Designing a minibinder against a RimI-like acetylase

The target is a ribosomal protein S18 acetylase RimI-like enzyme from Actinomycetospora.

Target sequence: MTGPTITLHDARPDAEPGLGALRGYVGDVIGRMNGRPATDEEIDAFVAESPHGGLVPPEGVFVLALGAEDTVLGCAGLRFVGPGVPDDAAEIKRMWTAPAARGLGVGKALLDDLLRRAREAGRARVVLDTRADLVEARTLYERAGFVEVEPYNANPYAQVWYALDLR

Starting binder sequence: SFAEIMALYRAHADILTEAEKERFFDYIFAFAGPQGLNPGEPVSDEDLELLRQNLQAMIDANQ

In silico complex, binder last:
Amino acid sequence: MTGPTITLHDARPDAEPGLGALRGYVGDVIGRMNGRPATDEEIDAFVAESPHGGLVPPEGVFVLALGAEDTVLGCAGLRFVGPGVPDDAAEIKRMWTAPAARGLGVGKALLDDLLRRAREAGRARVVLDTRADLVEARTLYERAGFVEVEPYNANPYAQVWYALDLR
Amino acid sequence: SFAEIMALYRAHADILTEAEKERFFDYIFAFAGPQGLNPGEPVSDEDLELLRQNLQAMIDANQ
């Protein structure tokens, strides 16, 4: 009778169940960089090497979207400090939806939760950068009220910068 | 290639600052977004070369 229930939970990127979601995200990144599916060894090495800072309290948060029977549907991070993060803002990082969970509103649920957290932390705005060809992600952000802004960081791979004013 | 870039990173990781390591991985993660139509499409050779150049600049600054 009711539609699927999506619940949002704090998690750690370096421990299960958060690590499993991070591995899914990393697998997609490596796959795009190599032009072929990532191997478990590549994912293991990359996860071990990548910093987890900024997505652990108090500097930030890592959030899981869970479905029925605690199935992991996706993840996202929000950081309050880090290279290029404006002093009045929180920055979205590590947004990911598991392949089986696409089309279920998981991205919106994660985004809404991150906005709530940024407001509770007293931040004036939420920012992110992305690539112009990531149309699904851009549609998600624009529907939530994000607007394109001047670059707030010097990320050479970013092509579009977004902000949402929380005030 | 990305494998060659990661080999270069691993050969010099001990001399990079934590901020530089964070920035390097943030650059790589910039290609990832919500799962959509593109998870199997490779990044361009131009983007890979830019990543290599940025890594080399970090290495050069610390030697």
């Amino acid at each position: 009778m009711t539609g699927p229930t999506i619940t949002l939970h704090d998690a750690r990127p370096d421990a299960e169940p958060g690590l499993g979601a991070l591995r899914g995200y990393v697998g997609d990144v490596i796959g795009r960089m190599n032009g072929r599916p990532a191997t478990d060894e590549e994912i293991d090495a990359f996860v071990a090497e990548s910093p987890h800072g900024g997505l652990v309290p108090p500097e930030g948060v890592f959030v899981l979207a869970l479905g029925a029977e605690d199935t992991v549907l996706g993840c996202a991070g929000l950081r309050f400090v880090g290279p290029g993060v404006p002093d009045d803002a929180a920055e979205i990082k590590r947004m990911w939806t598991a392949p089986a969970a696409r089309g279920l509103g998981v991205g919106k649920a994660l985004l809404d939760d991150l906005l709530r957290r940024a407001r509770e932390a007293g931040r004036a705005r939420v920012v992110l950068d992305t690539r112009a060809d990531l149309v699904e992600a851009r549609t998600l952000y624009e529907r939530a009220g994000f607007v394109e802004v001047e670059p707030y960081n010097a990320n050479p791979y970013a092509q579009v910068w977004y902000a949402l004013d929380l005030r | 290639s990305f494998a060659e870039i990661m080999a270069l990173y691993r050969a010099h990781a001990d001399i990079l600052t934590e901020a530089e390591k964070e920035r390097f991985f943030d650059y790589i993660f910039a290609f990832a977004g919500p799962q959509g139509l593109n998870p199997g499409e490779p990044v361009s050779d131009e983007d890979l070369e830019l990543l290599r150049q940025n890594l080399q600049a970090m290495i050069d600054a610390n030697q």

Every structure and effect described here comes from a computational prediction, not from measurement.

1. What does L51Y do in the binder's third helix? The variant ranks about level with the starting design, which remains the current lead. Leu51 rests against the target's Tyr157 and hydrogen-bonds to it through its backbone. Tyrosine keeps the packing without that bond, and the larger ring brings no net advantage.

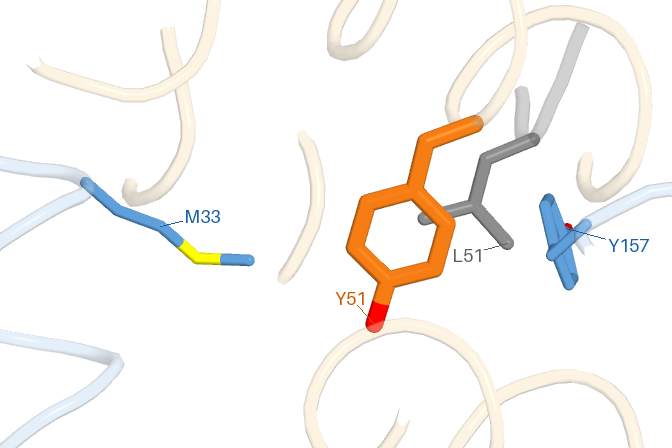
L51Y beside target Met33 and Tyr157, with the old side chain gray, the new one orange and target residues blue. Here and below, any dashes link polar atoms that lie close in one sampled model; the text counts only contacts that most of the models share.

2. How does P34A/L48M, in the loop after the second helix and in the third helix, compare? The ranking hardly moves. Alanine gives up the packing of binder Pro34 against target Met95 and Ala137, while methionine settles against target Met33, which leucine only grazed. These changes may offset each other, or both may matter little.

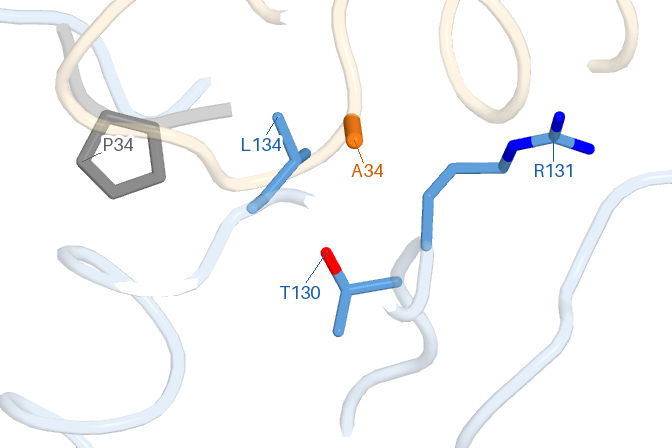
P34A with target Thr130, Arg131 and Leu134, the old binder overlaid on the new pose.

3. What follows from F29V/N38D, in the second helix and the same loop? The calculation shows no real preference. Binder Phe29 spreads across target Tyr25, Val26, Val29, Phe46, Ser50 and Arg94, whereas valine reaches only Tyr25. The new aspartate sits near the like-charged target Glu136. A backbone hydrogen bond from binder Gly36 to target Thr97 appears and may partly compensate.

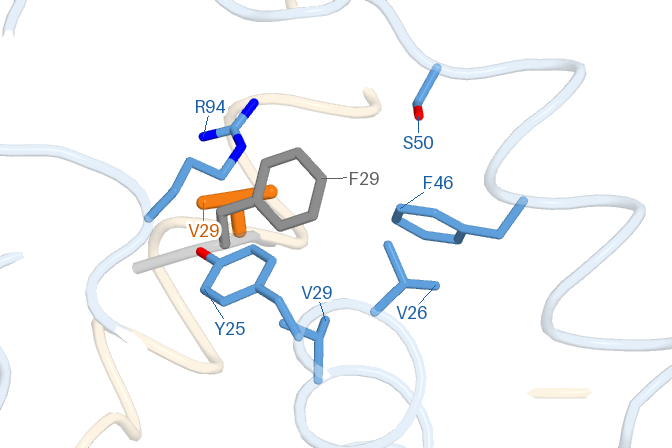
F29V among target Tyr25, Val26, Val29, Phe46, Ser50 and Arg94.

4. Does the loop edit Q35H make a difference? It ranks about the same. Binder Gln35 lies against target Asp28 and Trp96, while histidine only brushes target Thr97 and Ala137. The glutamine's contacts seem to contribute little in this arrangement of the loop.

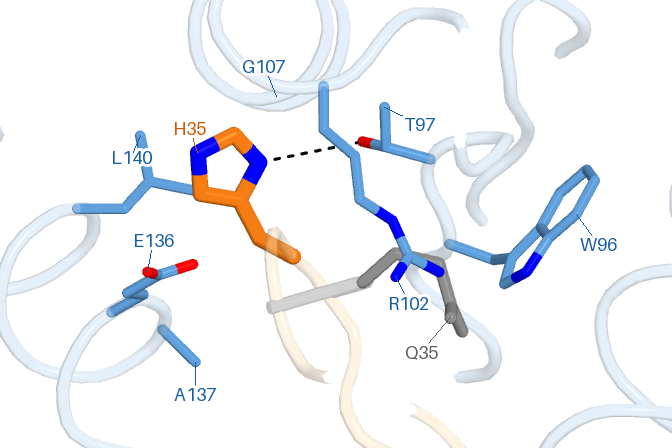
Q35H with target Trp96, Thr97, Arg102, Gly107, Glu136, Ala137 and Leu140.

5. Where does L48K/L51F, a pair in the third helix, rank? It roughly ties with the current lead. Lysine donates a hydrogen bond to the backbone of target Met33, which leucine scarcely reached. Phenylalanine behaves as tyrosine did, staying against target Tyr157 but dropping the backbone bond. The exchange yields no evident gain.

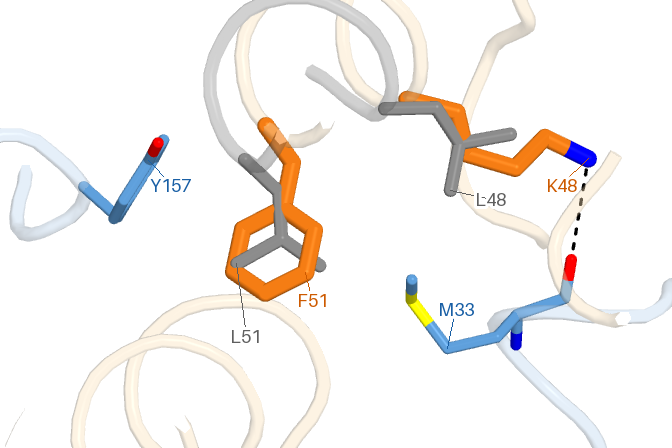
L48K/L51F beside target Met33 and Tyr157.

6. What about F25L/L50M, in the second and third helices? This variant ranks worse. The ring of binder Phe25 covers target Phe46, Glu49, Ser50 and Pro51, and leucine loses Ser50 and Pro51. Methionine keeps the packing against target Tyr157 and adds a backbone hydrogen bond. The missing ring is the likelier cause, though the pair does not isolate it.

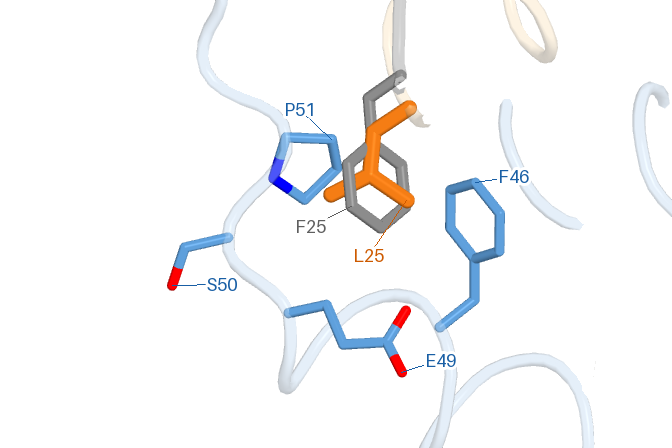
F25L against target Phe46, Glu49, Ser50 and Pro51.

7. How does the binder respond to L37E/L51K, which puts charges in the loop and third helix? The calculation disfavors it. Binder Leu37 only skims target Glu136, but glutamate presses against it, bringing negative charges together. Lysine lies along target Met33 and Tyr157 without leucine's backbone bond to the latter. Repulsion, the lost bond or both could be responsible.

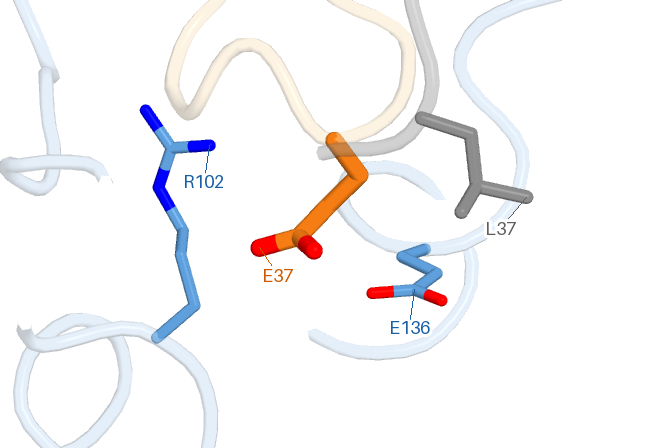
L37E near target Arg102 and Glu136.

8. What happens to the ranking with Q35E/N38P in the loop? It stays much the same, so the starting design is still the current lead. Glutamate trades glutamine's contacts with target Asp28 and Trp96 for target Glu136, and proline makes no stable contact where asparagine made only faint ones. An acid near Glu136 is evidently not always enough to lower a variant's rank.

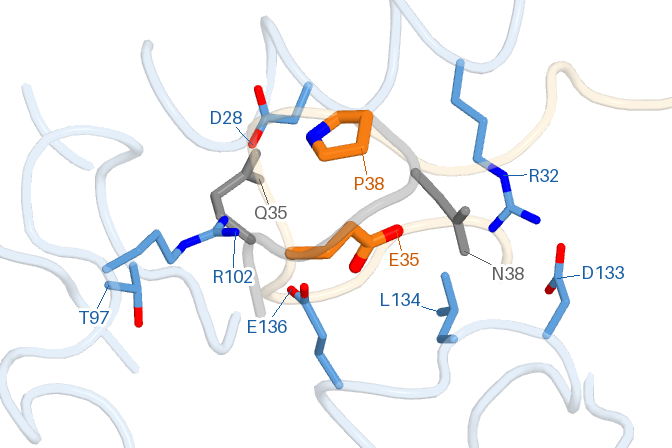
Q35E/N38P with target Asp28, Arg32, Thr97, Arg102, Asp133, Leu134 and Glu136.

9. What is the effect of F31A in the second helix? It ranks better and becomes the current lead. Binder Phe31 contacts target Met33, Arg131 and Tyr157, with a backbone hydrogen bond to target Arg32. Alanine keeps only Tyr157, while the neighboring binder Ala32 now meets Met33. The contacts alone do not explain the gain, but the ring may have crowded the helix against the target.

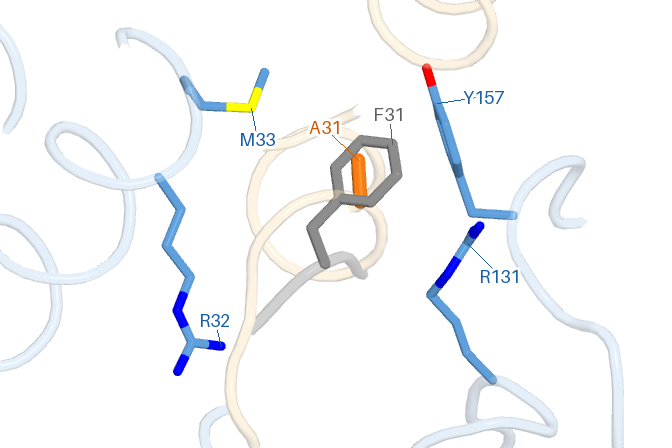
F31A among target Arg32, Met33, Arg131 and Tyr157.

10. With F31A carried forward, how does F25Y fare in the second helix? It is neither favored nor disfavored, and phenylalanine stays. Tyrosine covers the same target residues, Phe46, Glu49, Ser50 and Pro51. This suggests that the flat aromatic ring does the work and the hydroxyl is merely tolerated.

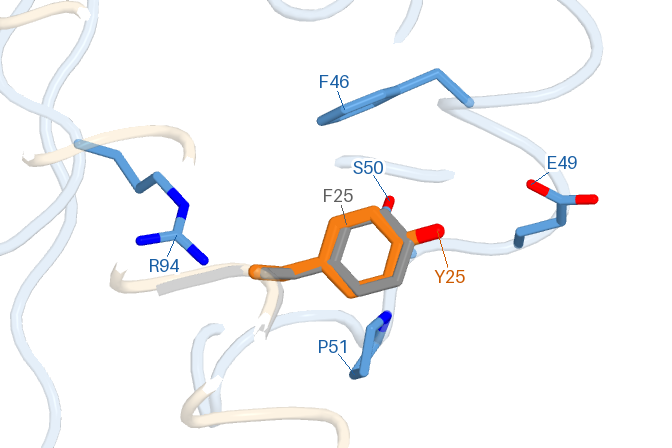
F25Y with target Phe46, Glu49, Ser50, Pro51 and Arg94.

11. What comes of F29E/P34G, in the second helix and the loop? The pair is favored by the calculation and joins F31A in the current lead. In place of phenylalanine's broad packing, binder Glu29 forms a salt bridge with target Arg94 and hydrogen-bonds to target Tyr25 while still lying against it. A carboxylate suits that pairing of a positive charge and a hydroxyl. Glycine gives up proline's packing, by now against target Tyr25 and Trp96, and may let the loop resettle: binder Leu37 reaches target Met95, and binder Asn38 bonds to target Arg102. Neither edit can be credited alone.

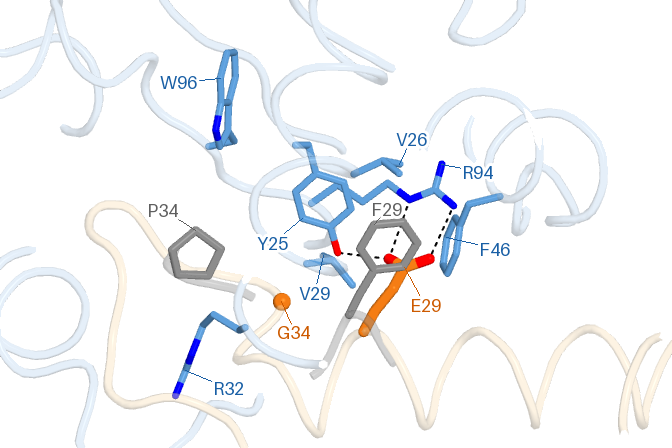
F29E/P34G with target Tyr25, Val26, Val29, Arg32, Phe46, Arg94 and Trp96.

12. Does G40D, further along the loop, shift the ranking? Not appreciably, and it is not kept. Binder Gly40 makes only glancing contact with target Arg32, Asp133 and Leu134. Aspartate merely brushes Arg32 and forms no salt bridge, so the opposite charge nearby appears to go unused.

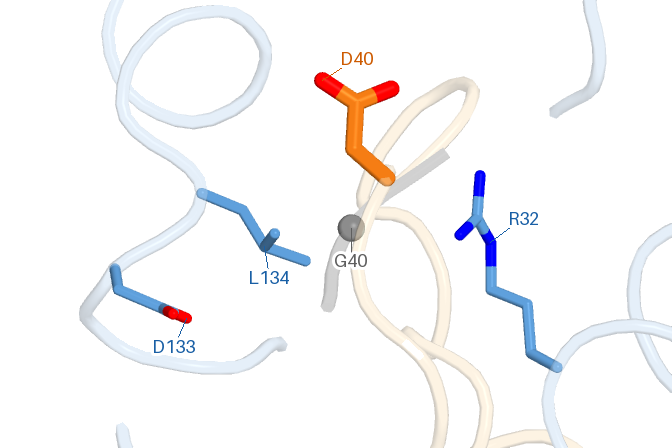
G40D near target Arg32, Asp133 and Leu134.

13. How does F25K/Y27F, both in the second helix, compare? It ranks worse than the current lead. Lysine forms a salt bridge with target Glu49 but loses the ring's contacts with target Ser50 and Pro51. Binder Phe27 keeps tyrosine's packing against target Asn155, Pro156 and Tyr157. The likelier reading is that a salt bridge cannot replace aromatic coverage at position 25.

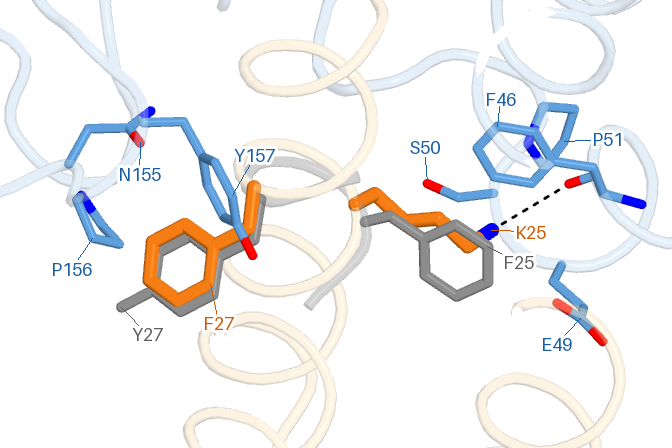
F25K/Y27F with target Phe46, Glu49, Ser50, Pro51, Asn155, Pro156 and Tyr157.

14. What does R10P/L51K do in the first and third helices? The variant ranks far worse. In the current lead, binder Arg10 forms a salt bridge with target Glu49, and binder Leu51 holds target Tyr157. The edited binder cannot be placed reliably, so its contacts are unknown. Proline lacks the backbone hydrogen a helix needs and may disturb the fold, but L51K also belonged to an earlier disfavored pair.

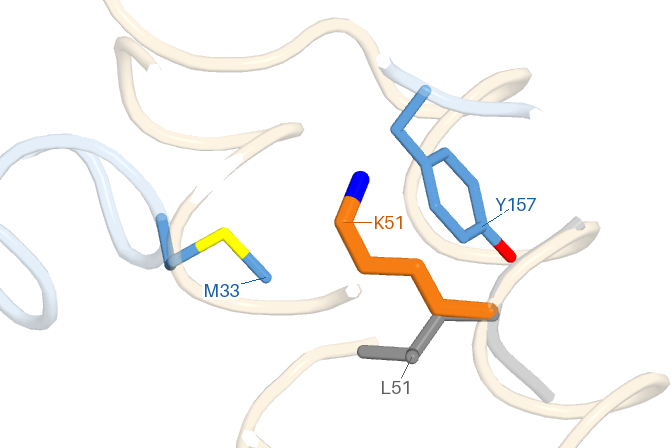
L51K beside target Met33 and Tyr157.

15. Where does F25R/D47F, in the second and third helices, land? It is disfavored. Of the target residues beneath binder Phe25, arginine retains only Ser50. Binder Asp47 has a salt bridge with target Arg131 and a backbone hydrogen bond to target Tyr157, and phenylalanine loses both while hardly reaching the surface. Either loss could account for the result.

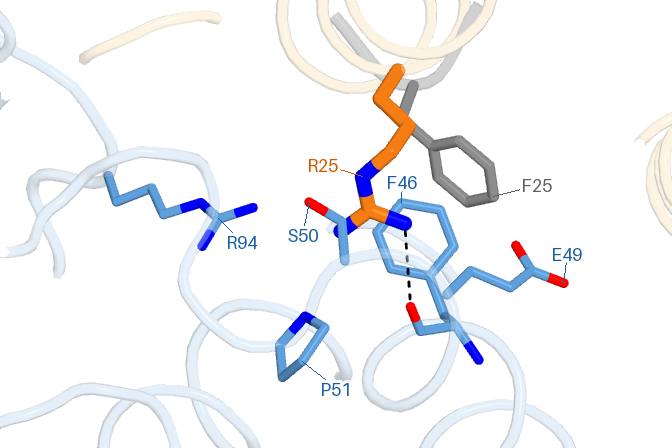
F25R with target Phe46, Glu49, Ser50, Pro51 and Arg94.

16. What about D26S/Y27L, at adjacent positions in the second helix? This variant ranks better, and both edits enter the current lead. Serine abandons aspartate's salt bridge with target Arg79, while leucine keeps target Pro156 and Tyr157 but releases Asn155. The salt bridges of binder Arg10 and Glu22 also disappear. In exchange, binder Tyr9 hydrogen-bonds to target Glu49, and binder Glu29 meets target Phe46. Smaller side chains may let the helices seat differently, though each edit's share is unknown.

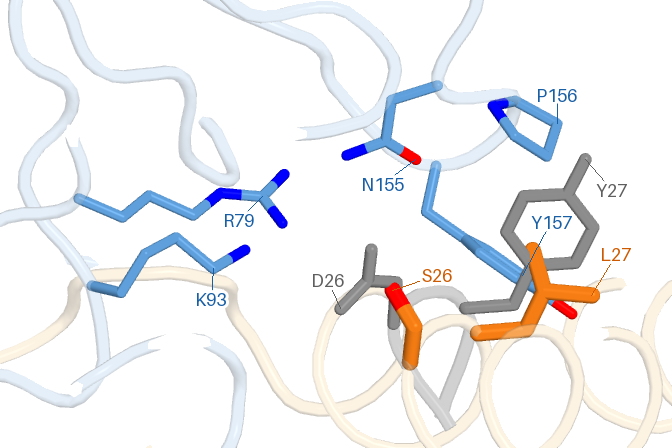
D26S/Y27L with target Arg79, Lys93, Asn155, Pro156 and Tyr157.

17. How is F25N/P42L, in the second helix and the loop, received? The calculation disfavors it. The small, polar asparagine touches target Phe46 and Ser50 but loses Glu49. Leucine contacts target Asn34 where proline met target Gly35, and binder Glu41 ends up near the like-charged target Asp133. Losing the ring again fits the outcome, although the altered loop may contribute.

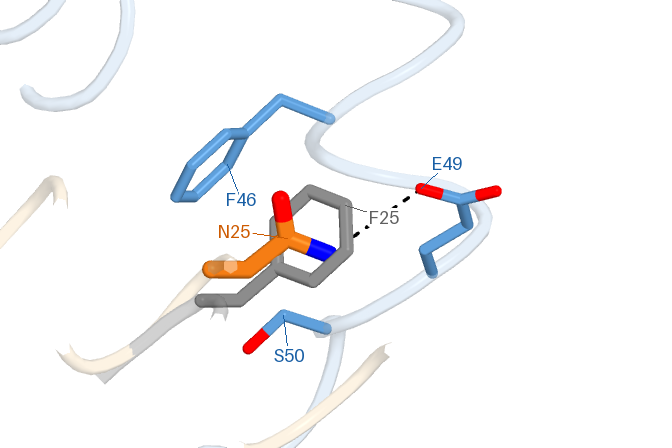
F25N against target Phe46, Glu49 and Ser50.

18. What results from A30S/A31I in the second helix? The pair ranks worse. Both positions keep their packing, serine adds a hydrogen bond to target Asn155, and isoleucine adds a backbone bond to target Arg32. Elsewhere, binder Tyr9 leaves target Glu49 as binder Arg10 returns to it, and binder Glu29 leaves target Phe46. Bulk at position 31 may shift the helix, consistent with F31A, but serine could share the blame.

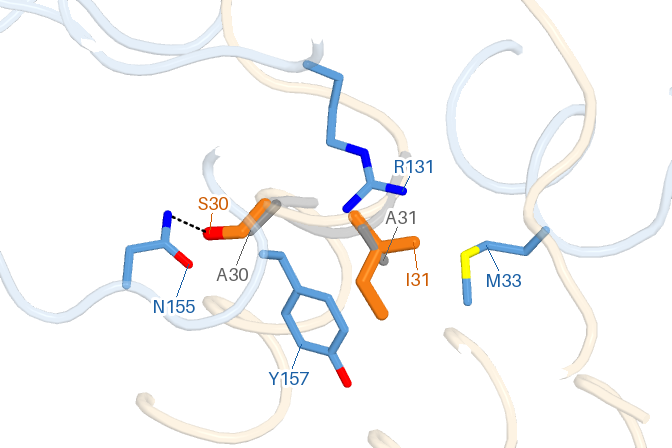
A30S/A31I with target Met33, Arg131, Asn155 and Tyr157.

The best design overall is variant 16, which carries D26S/Y27L/F29E/F31A/P34G. It ranks far better than the starting design, and its interface is predicted with confidence.

Final binder sequence: SFAEIMALYRAHADILTEAEKERFFSLIEAAAGGQGLNPGEPVSDEDLELLRQNLQAMIDANQ

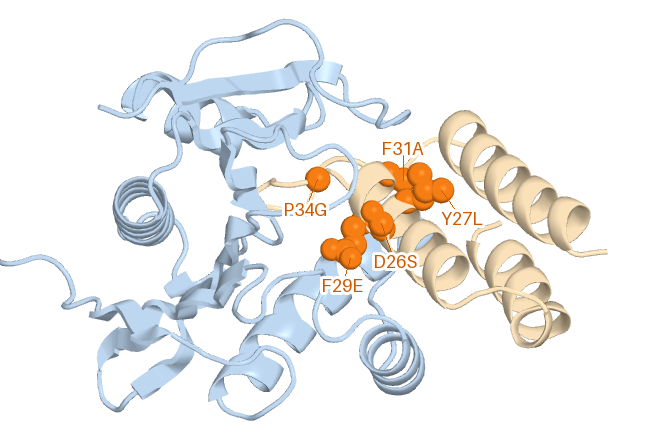
The final complex, with the target pale blue, the binder pale orange and the side chains that differ from the start as orange spheres.

The predictions favor a binder whose second helix carries much of the interface. Position 25 suits an aromatic ring, phenylalanine or tyrosine, over target Phe46, Glu49 and Ser50, with binder Ile28 covering target Met33 and Phe46 nearby. Position 31 suits a small side chain beside target Met33 and Tyr157. Glutamate at 29, facing target Tyr25 and Arg94, is favored together with glycine at 34, as is serine at 26 together with leucine at 27.

Around that helix, the modelled binder sets Phe2 against target Met33 and Asn34, and Tyr9 against target Glu49. Its loop bonds Gln35 to the backbone of target Lys93 and Arg94, lays hydrophobic Leu37 on target Met95, Ala137 and Leu140, and pairs the backbone of Val43 with that of target Arg32. Its third helix offers acidic Asp47 to target Arg131, and Leu50 and Leu51 to target Tyr157.

The calculations argue against bulk at binder position 31 and, on the evidence of paired edits, against a nonaromatic residue at 25. Proline at 10, glutamate at 37, phenylalanine at 47 and lysine at 51 also call for caution, though each appears only alongside another edit. Extra hydrogen bonds and salt bridges do not reliably improve predicted binding here, and the fit of the second helix seems to matter more.